Researcher: The target is an acyl carrier protein from Gammaproteobacteria, a small protein that carries growing fatty acid chains. Its sequence: MNSYEQSYQQTLQQLKEKLIELFELEEAELVADARLYQDLDIDSIDTVDLMVELKKHIGKDLSPKLFKDARTIDDVVKIIVEI
The starting binder is an antibody Fv, heavy chain then light: VH: QVQLVQSGAEVKKPGSSVKVSCKASGGKFNVKDISWVRQAPGQGLEWMGGITPSDGTANYAQKFQGRVTITADESTSTAYMELSSLRSEDTAVYYCARLIFRDRKSSPSPIFALTIWGQGTTVTVSS VL: QSALTQPASVSASPGQSITISCTGTSSNNGDYGGVSWYQQHPGKAPKLLIFDVKKRSSGVSHRFSGSKSGNTASLTISGLQAEDEADYYCSSRASPGALVFGTGTKVTVL

Predicted structure:
Amino acid sequence: MNSYEQSYQQTLQQLKEKLIELFELEEAELVADARLYQDLDIDSIDTVDLMVELKKHIGKDLSPKLFKDARTIDDVVKIIVEI
Amino acid sequence: QVQLVQSGAEVKKPGSSVKVSCKASGGKFNVKDISWVRQAPGQGLEWMGGITPSDGTANYAQKFQGRVTITADESTSTAYMELSSLRSEDTAVYYCARLIFRDRKSSPSPIFALTIWGQGTTVTVSS
Amino acid sequence: QSALTQPASVSASPGQSITISCTGTSSNNGDYGGVSWYQQHPGKAPKLLIFDVKKRSSGVSHRFSGSKSGNTASLTISGLQAEDEADYYCSSRASPGALVFGTGTKVTVL
């Protein structure tokens, strides 16, 4: 597994842990192509809360506006990895 | 992540009772969300009962009404299923499984599924 | 409450696609929630494959897909492989507090 893929998987796991903690979601639901609103019931306000909490554990600037066009878990992870 | 570990196999006489335990570990979730499913040898899955997600009351399949009791001990993260007045046809593997139930604002239909299963407990009822 | 109806068995050769039907009666036609599908290998506990009619559970191959039309839900296994030989059960919410399983389908890989 290359460096990008390792970073992707680590970020995905961190995101999944916060999704479970903050929104009481189940691991079974947390697939890469899951849509934040349509599948997980996460709206734009929820996304802000998520990024604030993730910032505490990820050493990157997770300004919520970077995620305004994110639609899936995969979208979020890719944005974080590329910062 | 979350695991469900069930108590060991049991051999019982007709007319007796059995109580199977199901311990949750490796995460946080409400042990009242545990449903019970059995499978007789060579047969299909049969739902026995569980907690009603909307009001927290126990529901039992009509076939088991009056003979099954489902309880939970949150202090030990353990759910229990007790089946009384055992008969030979109660010989089966008994599973616990975590039920998820989640209302959604994006859909009128809730998420509803058995996501995590215990390893099963074999109960043999013989005369 | 009646079990959901599934074919008793389905068989196909490796690489083929199969479809397993799951048909409700009027009393358990899935009005209270989506359909889920479970895979069970011999001697093992069931494993969730599909929930909410068509959503794959985490870690489940894209070869598994679900659909529903009227009172009939379907599980499709494409590119059939030897490890897909197992029993398959559908399930739905029969009422607010009750769950029902299908009769089960044995899949044999020829």
Which part of the target does it sit on?

Modeller: A strongly acidic surface of helices and loops, running from Lys16 to Asp43 and rich in glutamate and aspartate. The heavy chain's third CDR loop, CDR-H3, does most of the work: Arg98 forms a salt bridge with target Glu26, Arg102 with Glu29, and Lys105 with Asp43 and Asp46. In the light chain, Lys55 pairs with target Asp39, and Ser58 shares a backbone-to-backbone hydrogen bond with Ala28. Residues are numbered straight along each chain. These structures and outcomes are computed, not measured, so real binding may differ. A mutant replaces the parent sequence only if it scores above it.

Researcher: Take R102L in heavy CDR-H3 with S57A in light CDR-L2. What happens?

Modeller: This mutant scores far below the parent sequence, which stays. Heavy Arg102 touches target Leu25 and bridges to Glu29, while light Ser57 only grazes Ala28 and Val31. The mutant gives no reliable pose, so its own contacts can't be read. Leucine has no charge to offer Glu29, which may explain part of the drop.

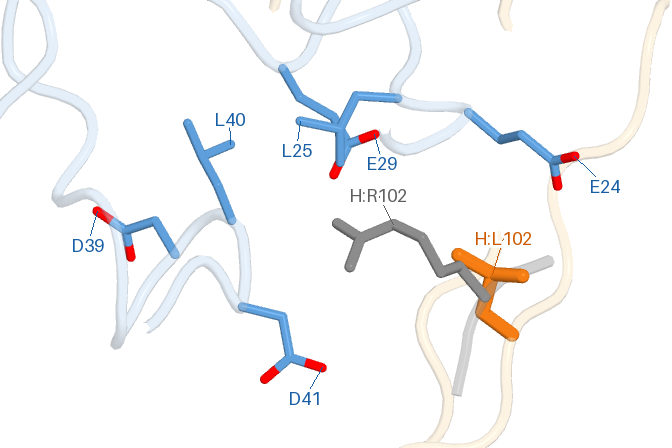
Heavy R102L laid onto the earlier pose, old side chain gray, new one orange, and target residues including Leu25 and Glu29 in blue. These views use one predicted model apiece and draw its polar contacts as dashes; the text counts only contacts that most of the models share.

Researcher: And R102F with R104L, both in heavy CDR-H3, plus S58H in light CDR-L2?

Modeller: Far below the parent sequence again, so none of the three is kept. Arg102 loses its charge here too, next to target Glu29. Heavy Arg104 only brushes Gln38 and Asp41, and light Ser58 holds the backbone bond to Ala28. No dependable pose forms. The missing charge at 102 is a likely contributor, but the edits aren't separated.

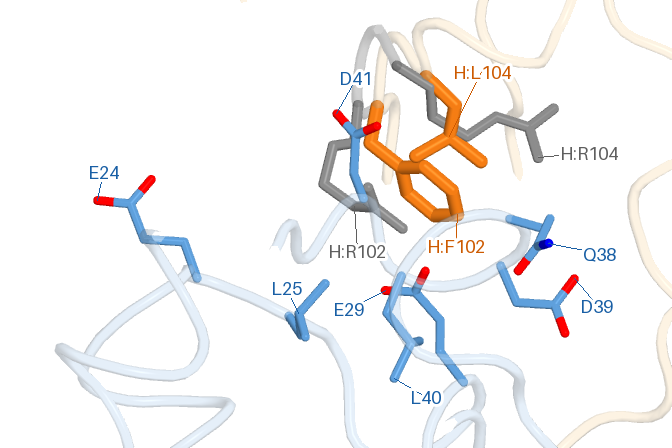
Heavy R102F and R104L laid onto the earlier pose, near target Glu29, Gln38 and Asp41.

Researcher: What about K105R in heavy CDR-H3 with F51R in the light framework?

Modeller: The mutant scores far below, and the parent sequence is unchanged. Heavy Lys105 makes a backbone hydrogen bond to target Asp41 and salt bridges to Asp43 and Asp46; light Phe51 rests against Glu29. The mutant's pose is too uncertain to read. Both edits put arginine near acidic residues, so charge alone doesn't explain the fall.

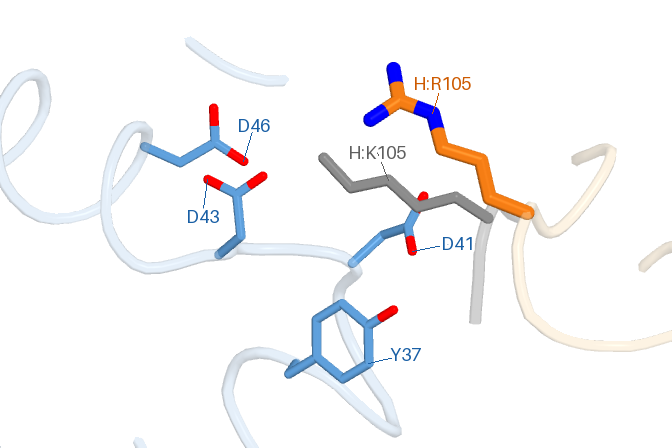
Heavy K105R laid onto the earlier pose, near target Tyr37, Asp41, Asp43 and Asp46.

Researcher: Next, S54K in heavy CDR-H2, I100L in heavy CDR-H3 and K55R in light CDR-L2.

Modeller: It scores above the parent sequence, and all three edits carry forward. Heavy residue 54 has no steady target contact before or after, and residue 100 stays against target Glu26. Light Arg55 keeps the salt bridge to Asp39 and adds a hydrogen bond to that residue's backbone. That extra hold may help, though no edit is tested alone.

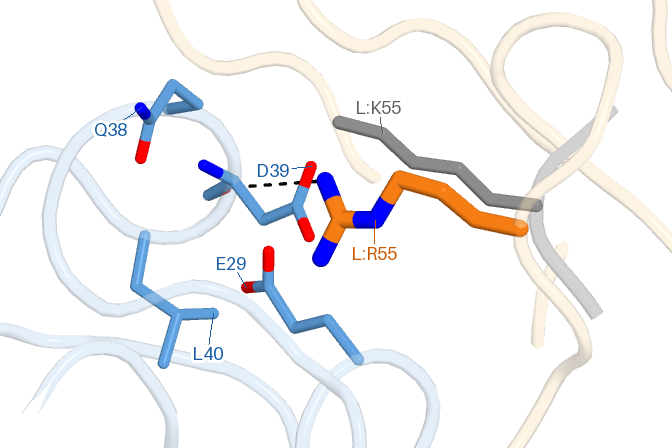
Light K55R, near target Glu29, Gln38, Asp39 and Leu40.

Researcher: Does K105R in the heavy chain behave differently when paired with S57P in the light chain?

Modeller: This time the mutant scores level with the parent sequence, which is retained. Heavy Arg105 keeps the backbone bond to target Asp41 and bridges to Asp41, Asp43 and Asp46. Light Pro57 now rests on Ala28, but heavy Thr115 and light Ser58 lose their packing there, and heavy Ser106 loses a backbone bond to Asp41. Gains and losses may cancel. The result also shifts suspicion for the earlier K105R mutant towards F51R, though the parent sequence and partner edit differ.

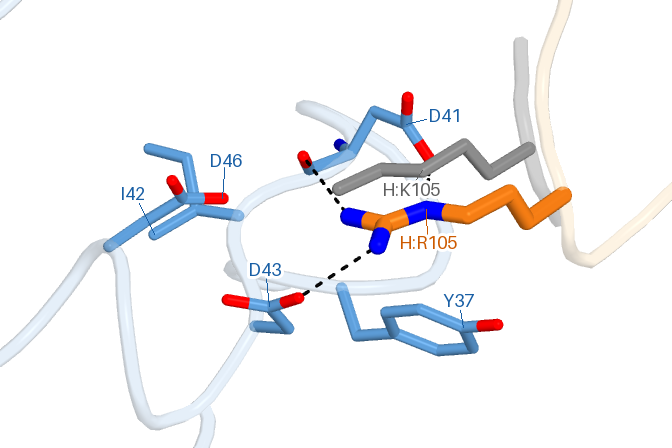
Heavy K105R, near target Tyr37, Asp41, Asp43 and Asp46.

Researcher: Now R104G in heavy CDR-H3 with S58R in light CDR-L2.

Modeller: Far below the parent sequence, so neither edit stays. Heavy Arg104 packs against target Asp41, a contact glycine has no side chain to make. Light Ser58 sits on Ala28, where arginine is much bulkier. Either change could hurt, but without a trustworthy pose the cause stays open.

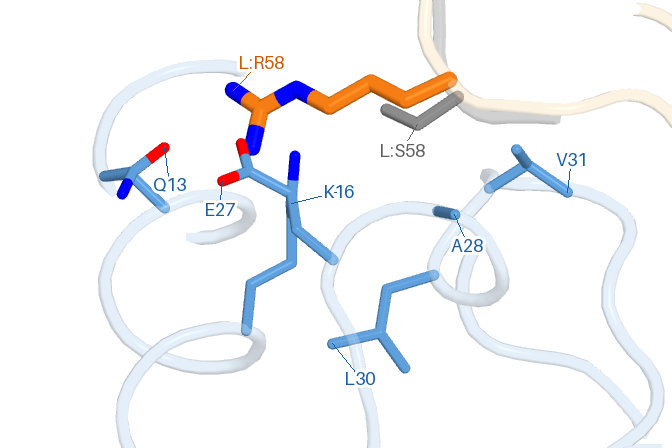
Light S58R laid onto the earlier pose, near target Lys16, Glu27, Ala28 and Val31.

Researcher: How about R98T in heavy CDR-H3 and R55Q in light CDR-L2?

Modeller: The mutant scores below, and the parent sequence holds. Heavy Thr98 has no steady contact, so the salt bridge to target Glu26 is gone. Light Gln55 keeps only a hydrogen bond to Asp39. Heavy Gln1 newly touches Glu27, and heavy Arg102 gains contact with Leu40 and a hydrogen bond to its backbone. Losing two positive charges beside acidic residues probably outweighs those gains.

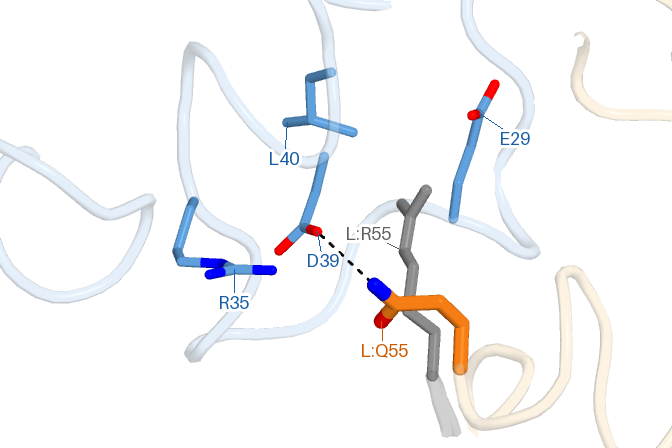
Light R55Q, near target Glu29, Arg35, Asp39 and Leu40.

Researcher: Then S106N in heavy CDR-H3, with R56K and S58H in light CDR-L2?

Modeller: It scores below the parent sequence, which remains in place. Heavy Ser106 bonds to the backbone of target Gln38, and its own backbone bonds to Asp41. Asn106 bonds to the backbone of Tyr37 instead, and the Asp41 bond disappears. Light Lys56, like Arg56, only skims the target. Light His58 keeps the backbone bond to Ala28 and adds contact with Glu27. The net loss of a hydrogen bond at 106 may matter, but the blame can't be assigned.

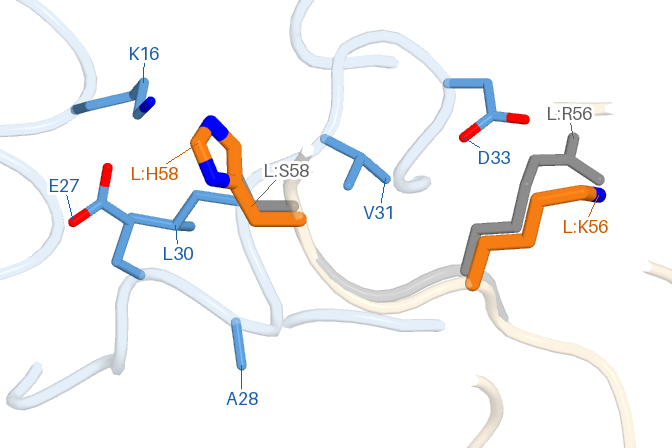
Light S58H and R56K, near target Glu27, Ala28, Val31 and Asp33.

Researcher: Consider R102F and K105A together, both in heavy CDR-H3.

Modeller: That mutant scores far below, leaving the parent sequence as it was. Heavy Arg102 pairs with target Glu29, and heavy Lys105 with Asp43 and Asp46. Neither phenylalanine nor alanine can replace those charges, a plausible reason for the drop. The prediction settles on no clear pose, so the two effects can't be told apart.

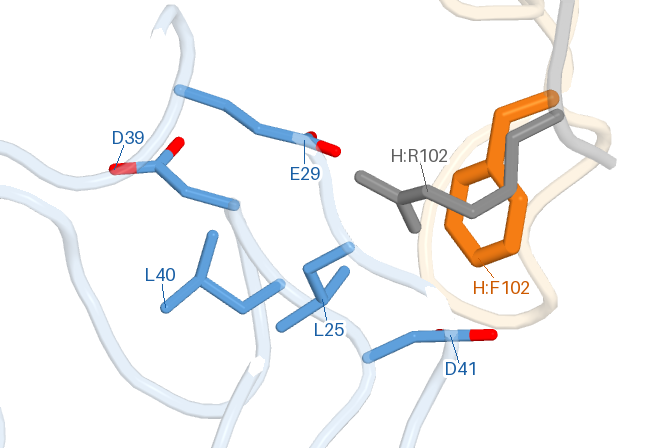
Heavy R102F laid onto the earlier pose, near target Leu25, Glu29 and Asp39.

Researcher: What do P53S in heavy CDR-H2 and S109T in heavy CDR-H3 do?

Modeller: Together they score above the parent sequence, and both carry forward. Neither position has a steady target contact before or after. The one new contact is elsewhere, where heavy Leu100 now reaches target Glu29 as well as Glu26. The contacts give little explanation for the gain.

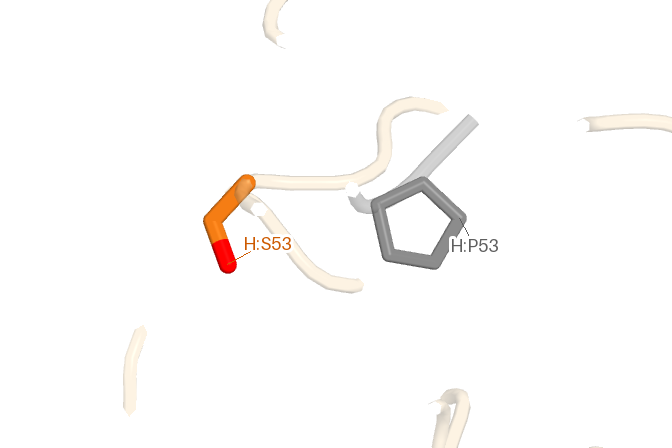
Heavy P53S, with no target residue close enough to be drawn.

Researcher: Try L100H, R102Y and T115R, all in heavy CDR-H3.

Modeller: Far below, so the parent sequence keeps all three residues. Heavy Leu100 lies against target Glu26 and Glu29, Arg102 bridges to Glu29, and Thr115 bonds to Glu26 while touching Ala28. The mutant's pose can't be trusted. Tyrosine, like leucine and phenylalanine before it, lacks the charge to pair with Glu29, which is probably part of the cost.

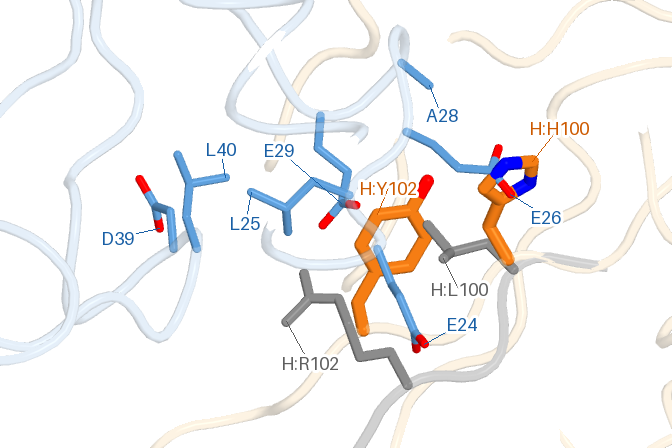
Heavy R102Y and L100H laid onto the earlier pose, near target Leu25, Glu26 and Glu29.

Researcher: And T115V in heavy CDR-H3 with G33T in light CDR-L1?

Modeller: The mutant scores above the parent sequence, and both edits carry forward. Heavy Val115 gives up the hydrogen bond to target Glu26 but still packs against Glu26 and Ala28. Light residue 33 has no steady contact either way. Heavy Arg102 drops its contact with Leu25 yet keeps its salt bridge to Glu29. Nonpolar valine may suit Ala28, though G33T could also contribute.

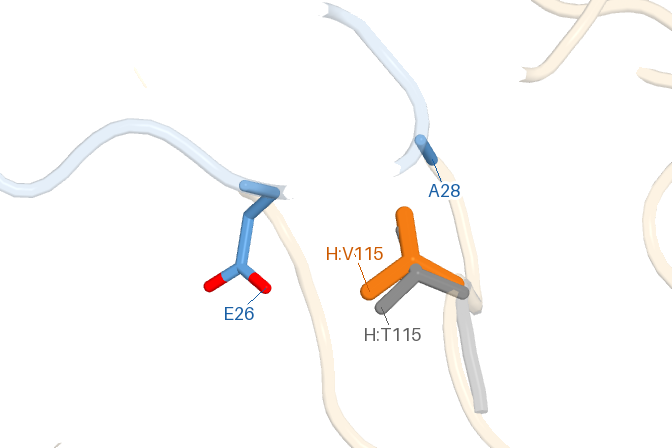
Heavy T115V, near target Glu26 and Ala28.

Researcher: Now K105A and S106D in heavy CDR-H3, with N29I in light CDR-L1.

Modeller: It scores far below, and the parent sequence stands. Heavy Ala105 keeps only contact with target Tyr37, losing the backbone bond to Asp41 and the salt bridge to Asp43. Heavy Asp106 touches Gln38 but no longer bonds to its backbone. Light residue 29 has no steady contact before or after, while light Ser58 gains a hydrogen bond to Lys16 and contact with Glu27. Removing a positive charge and adding a negative one near aspartates is likely costly.

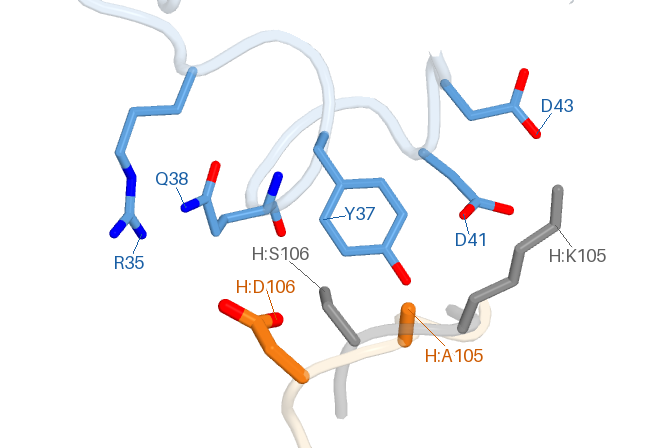
Heavy K105A and S106D, near target Tyr37, Gln38, Asp41 and Asp43.

Researcher: How does R104Y in heavy CDR-H3 fare with R55K and S57D in light CDR-L2?

Modeller: Far below the parent sequence, with nothing carried forward. Heavy Arg104 only skims target Gln38 and Asp41, light Arg55 bonds to the backbone of Asp39, and light Ser57 brushes Ala28 and Val31. The pose is unreliable. A new negative charge at light 57 may sit poorly on so acidic a surface, but three edits changed at once.

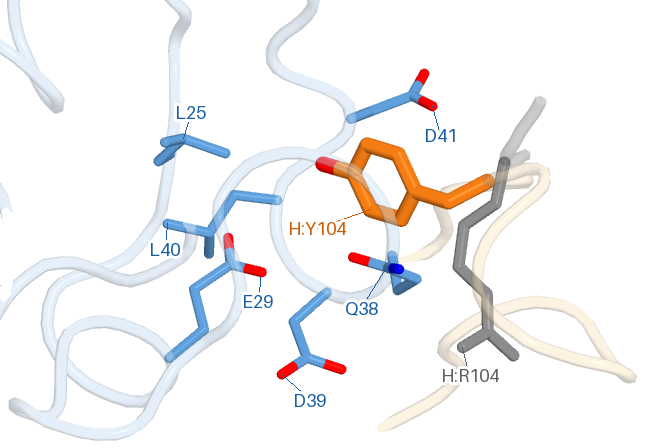
Heavy R104Y laid onto the earlier pose, near target Gln38, Leu40 and Asp41.

Researcher: F101Y in heavy CDR-H3 and D31G in light CDR-L1?

Modeller: They score level with the parent sequence, which is kept. Neither position has a steady target contact before or after, which fits the lack of change.

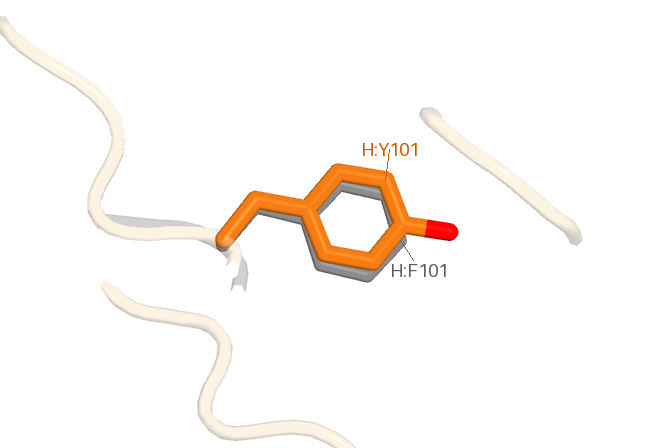
Heavy F101Y, with no target residue close enough to be drawn.

Researcher: What of R104H in heavy CDR-H3 and S58V in light CDR-L2?

Modeller: The pair scores below, so the parent sequence stays. Yet contacts increase: heavy His104 bonds to the backbone of target Gln38, and light Val58 keeps its hold on Ala28 while adding Leu30 and Val31. The contacts therefore don't explain the result.

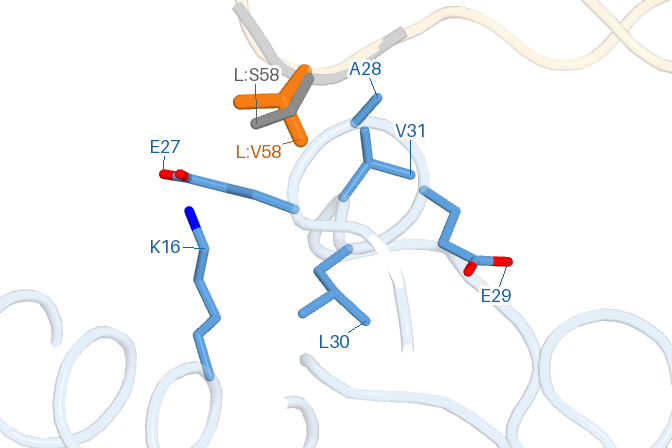
Light S58V, near target Ala28, Leu30 and Val31.

Researcher: Next, D103E in heavy CDR-H3 with R55N in light CDR-L2.

Modeller: This mutant also scores below, and the parent sequence is unchanged. Heavy Glu103 merely grazes target Asp41, as Asp103 does. Light Asn55 loses the hydrogen bond to Asp39's backbone and hardly meets that residue. Heavy Arg102 gains contact with Leu25 and a bond to Asp39's backbone, evidently without making up the difference. Asparagine is shorter and uncharged, a likely handicap beside Asp39.

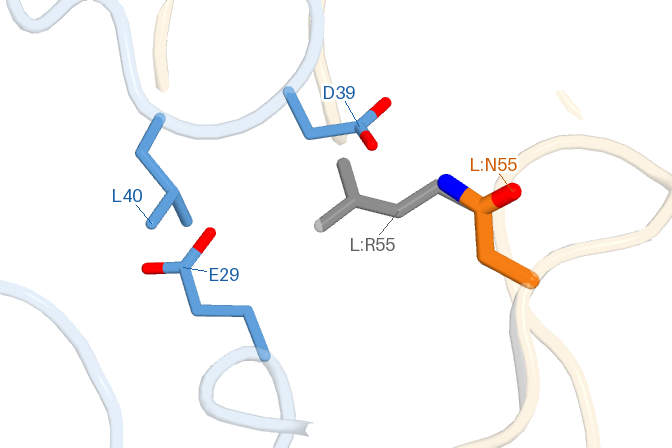
Light R55N, near target Glu29, Asp39 and Leu40.

Researcher: And K28Y in heavy CDR-H1, with S106H and I116H in heavy CDR-H3?

Modeller: It scores below the parent sequence, which keeps its own residues. Heavy Tyr28 trades a salt bridge with target Glu24 for contact with Ile20 and Glu21. Heavy His106 touches Tyr37 and Gln38 but loses the bond to Gln38's backbone, and His116 loses a faint contact with Glu26. Heavy Arg102 gains a salt bridge to Asp41 and a bond to Asp39's backbone, while Arg98 loses its packing on Glu26. The lost charge at 28 may contribute, but it isn't isolated.

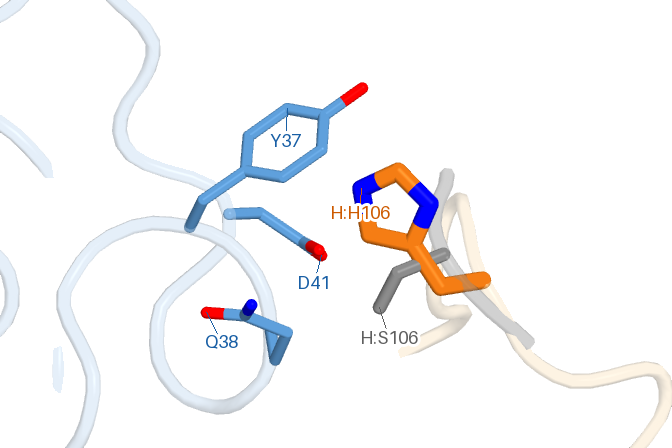
Heavy S106H, near target Tyr37, Gln38 and Asp41.

Researcher: Which design is best overall?

Modeller: The mutant that added heavy T115V and light G33T. It also carries heavy P53S, S54K, I100L and S109T, and light K55R. It is predicted to score far above the starting design, with moderate confidence in its interface.
Best design, heavy chain then light: VH: QVQLVQSGAEVKKPGSSVKVSCKASGGKFNVKDISWVRQAPGQGLEWMGGITSKDGTANYAQKFQGRVTITADESTSTAYMELSSLRSEDTAVYYCARLLFRDRKSSPTPIFALVIWGQGTTVTVSS VL: QSALTQPASVSASPGQSITISCTGTSSNNGDYTGVSWYQQHPGKAPKLLIFDVKRRSSGVSHRFSGSKSGNTASLTISGLQAEDEADYYCSSRASPGALVFGTGTKVTVL

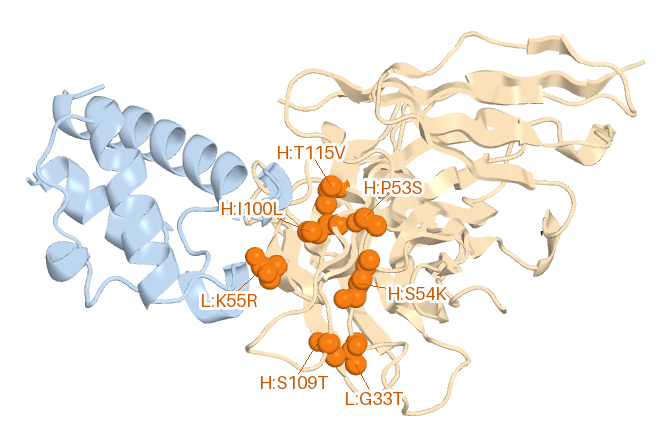
The whole complex, target pale blue and binder pale orange, with side chains that differ from the start shown as orange spheres.

Researcher: So what does this target want from a binder?

Modeller: The predictions favor positive charge facing its acidic surface. Heavy Arg102, opposite Glu29, is the most consistent case: leucine, phenylalanine and tyrosine all score far below, though always alongside other edits. Heavy 105 wants a positive side chain near Asp41 and Asp43. Alanine falls far below twice, while arginine is level in one pairing and far below in another. Heavy Arg98 and Lys28 appear useful against Glu26 and Glu24, on one combined test each.

At light 55, arginine is favored beside Asp39; glutamine, asparagine and a return to lysine all come in mutants that score below. Small, polar serine is favored at heavy 106 and light 58, since every replacement tried there accompanies a drop, even where contacts are kept or gained. Near Ala28, heavy 115 seems to accept a modest nonpolar side chain such as valine.

What to avoid is removing these positive charges or adding negative ones, as at heavy 106 and light 57. Extra contacts alone are no guarantee of a better score, and some gains come with edits that never touch the target. Because every mutant combines edits, these remain leanings, best checked one change at a time.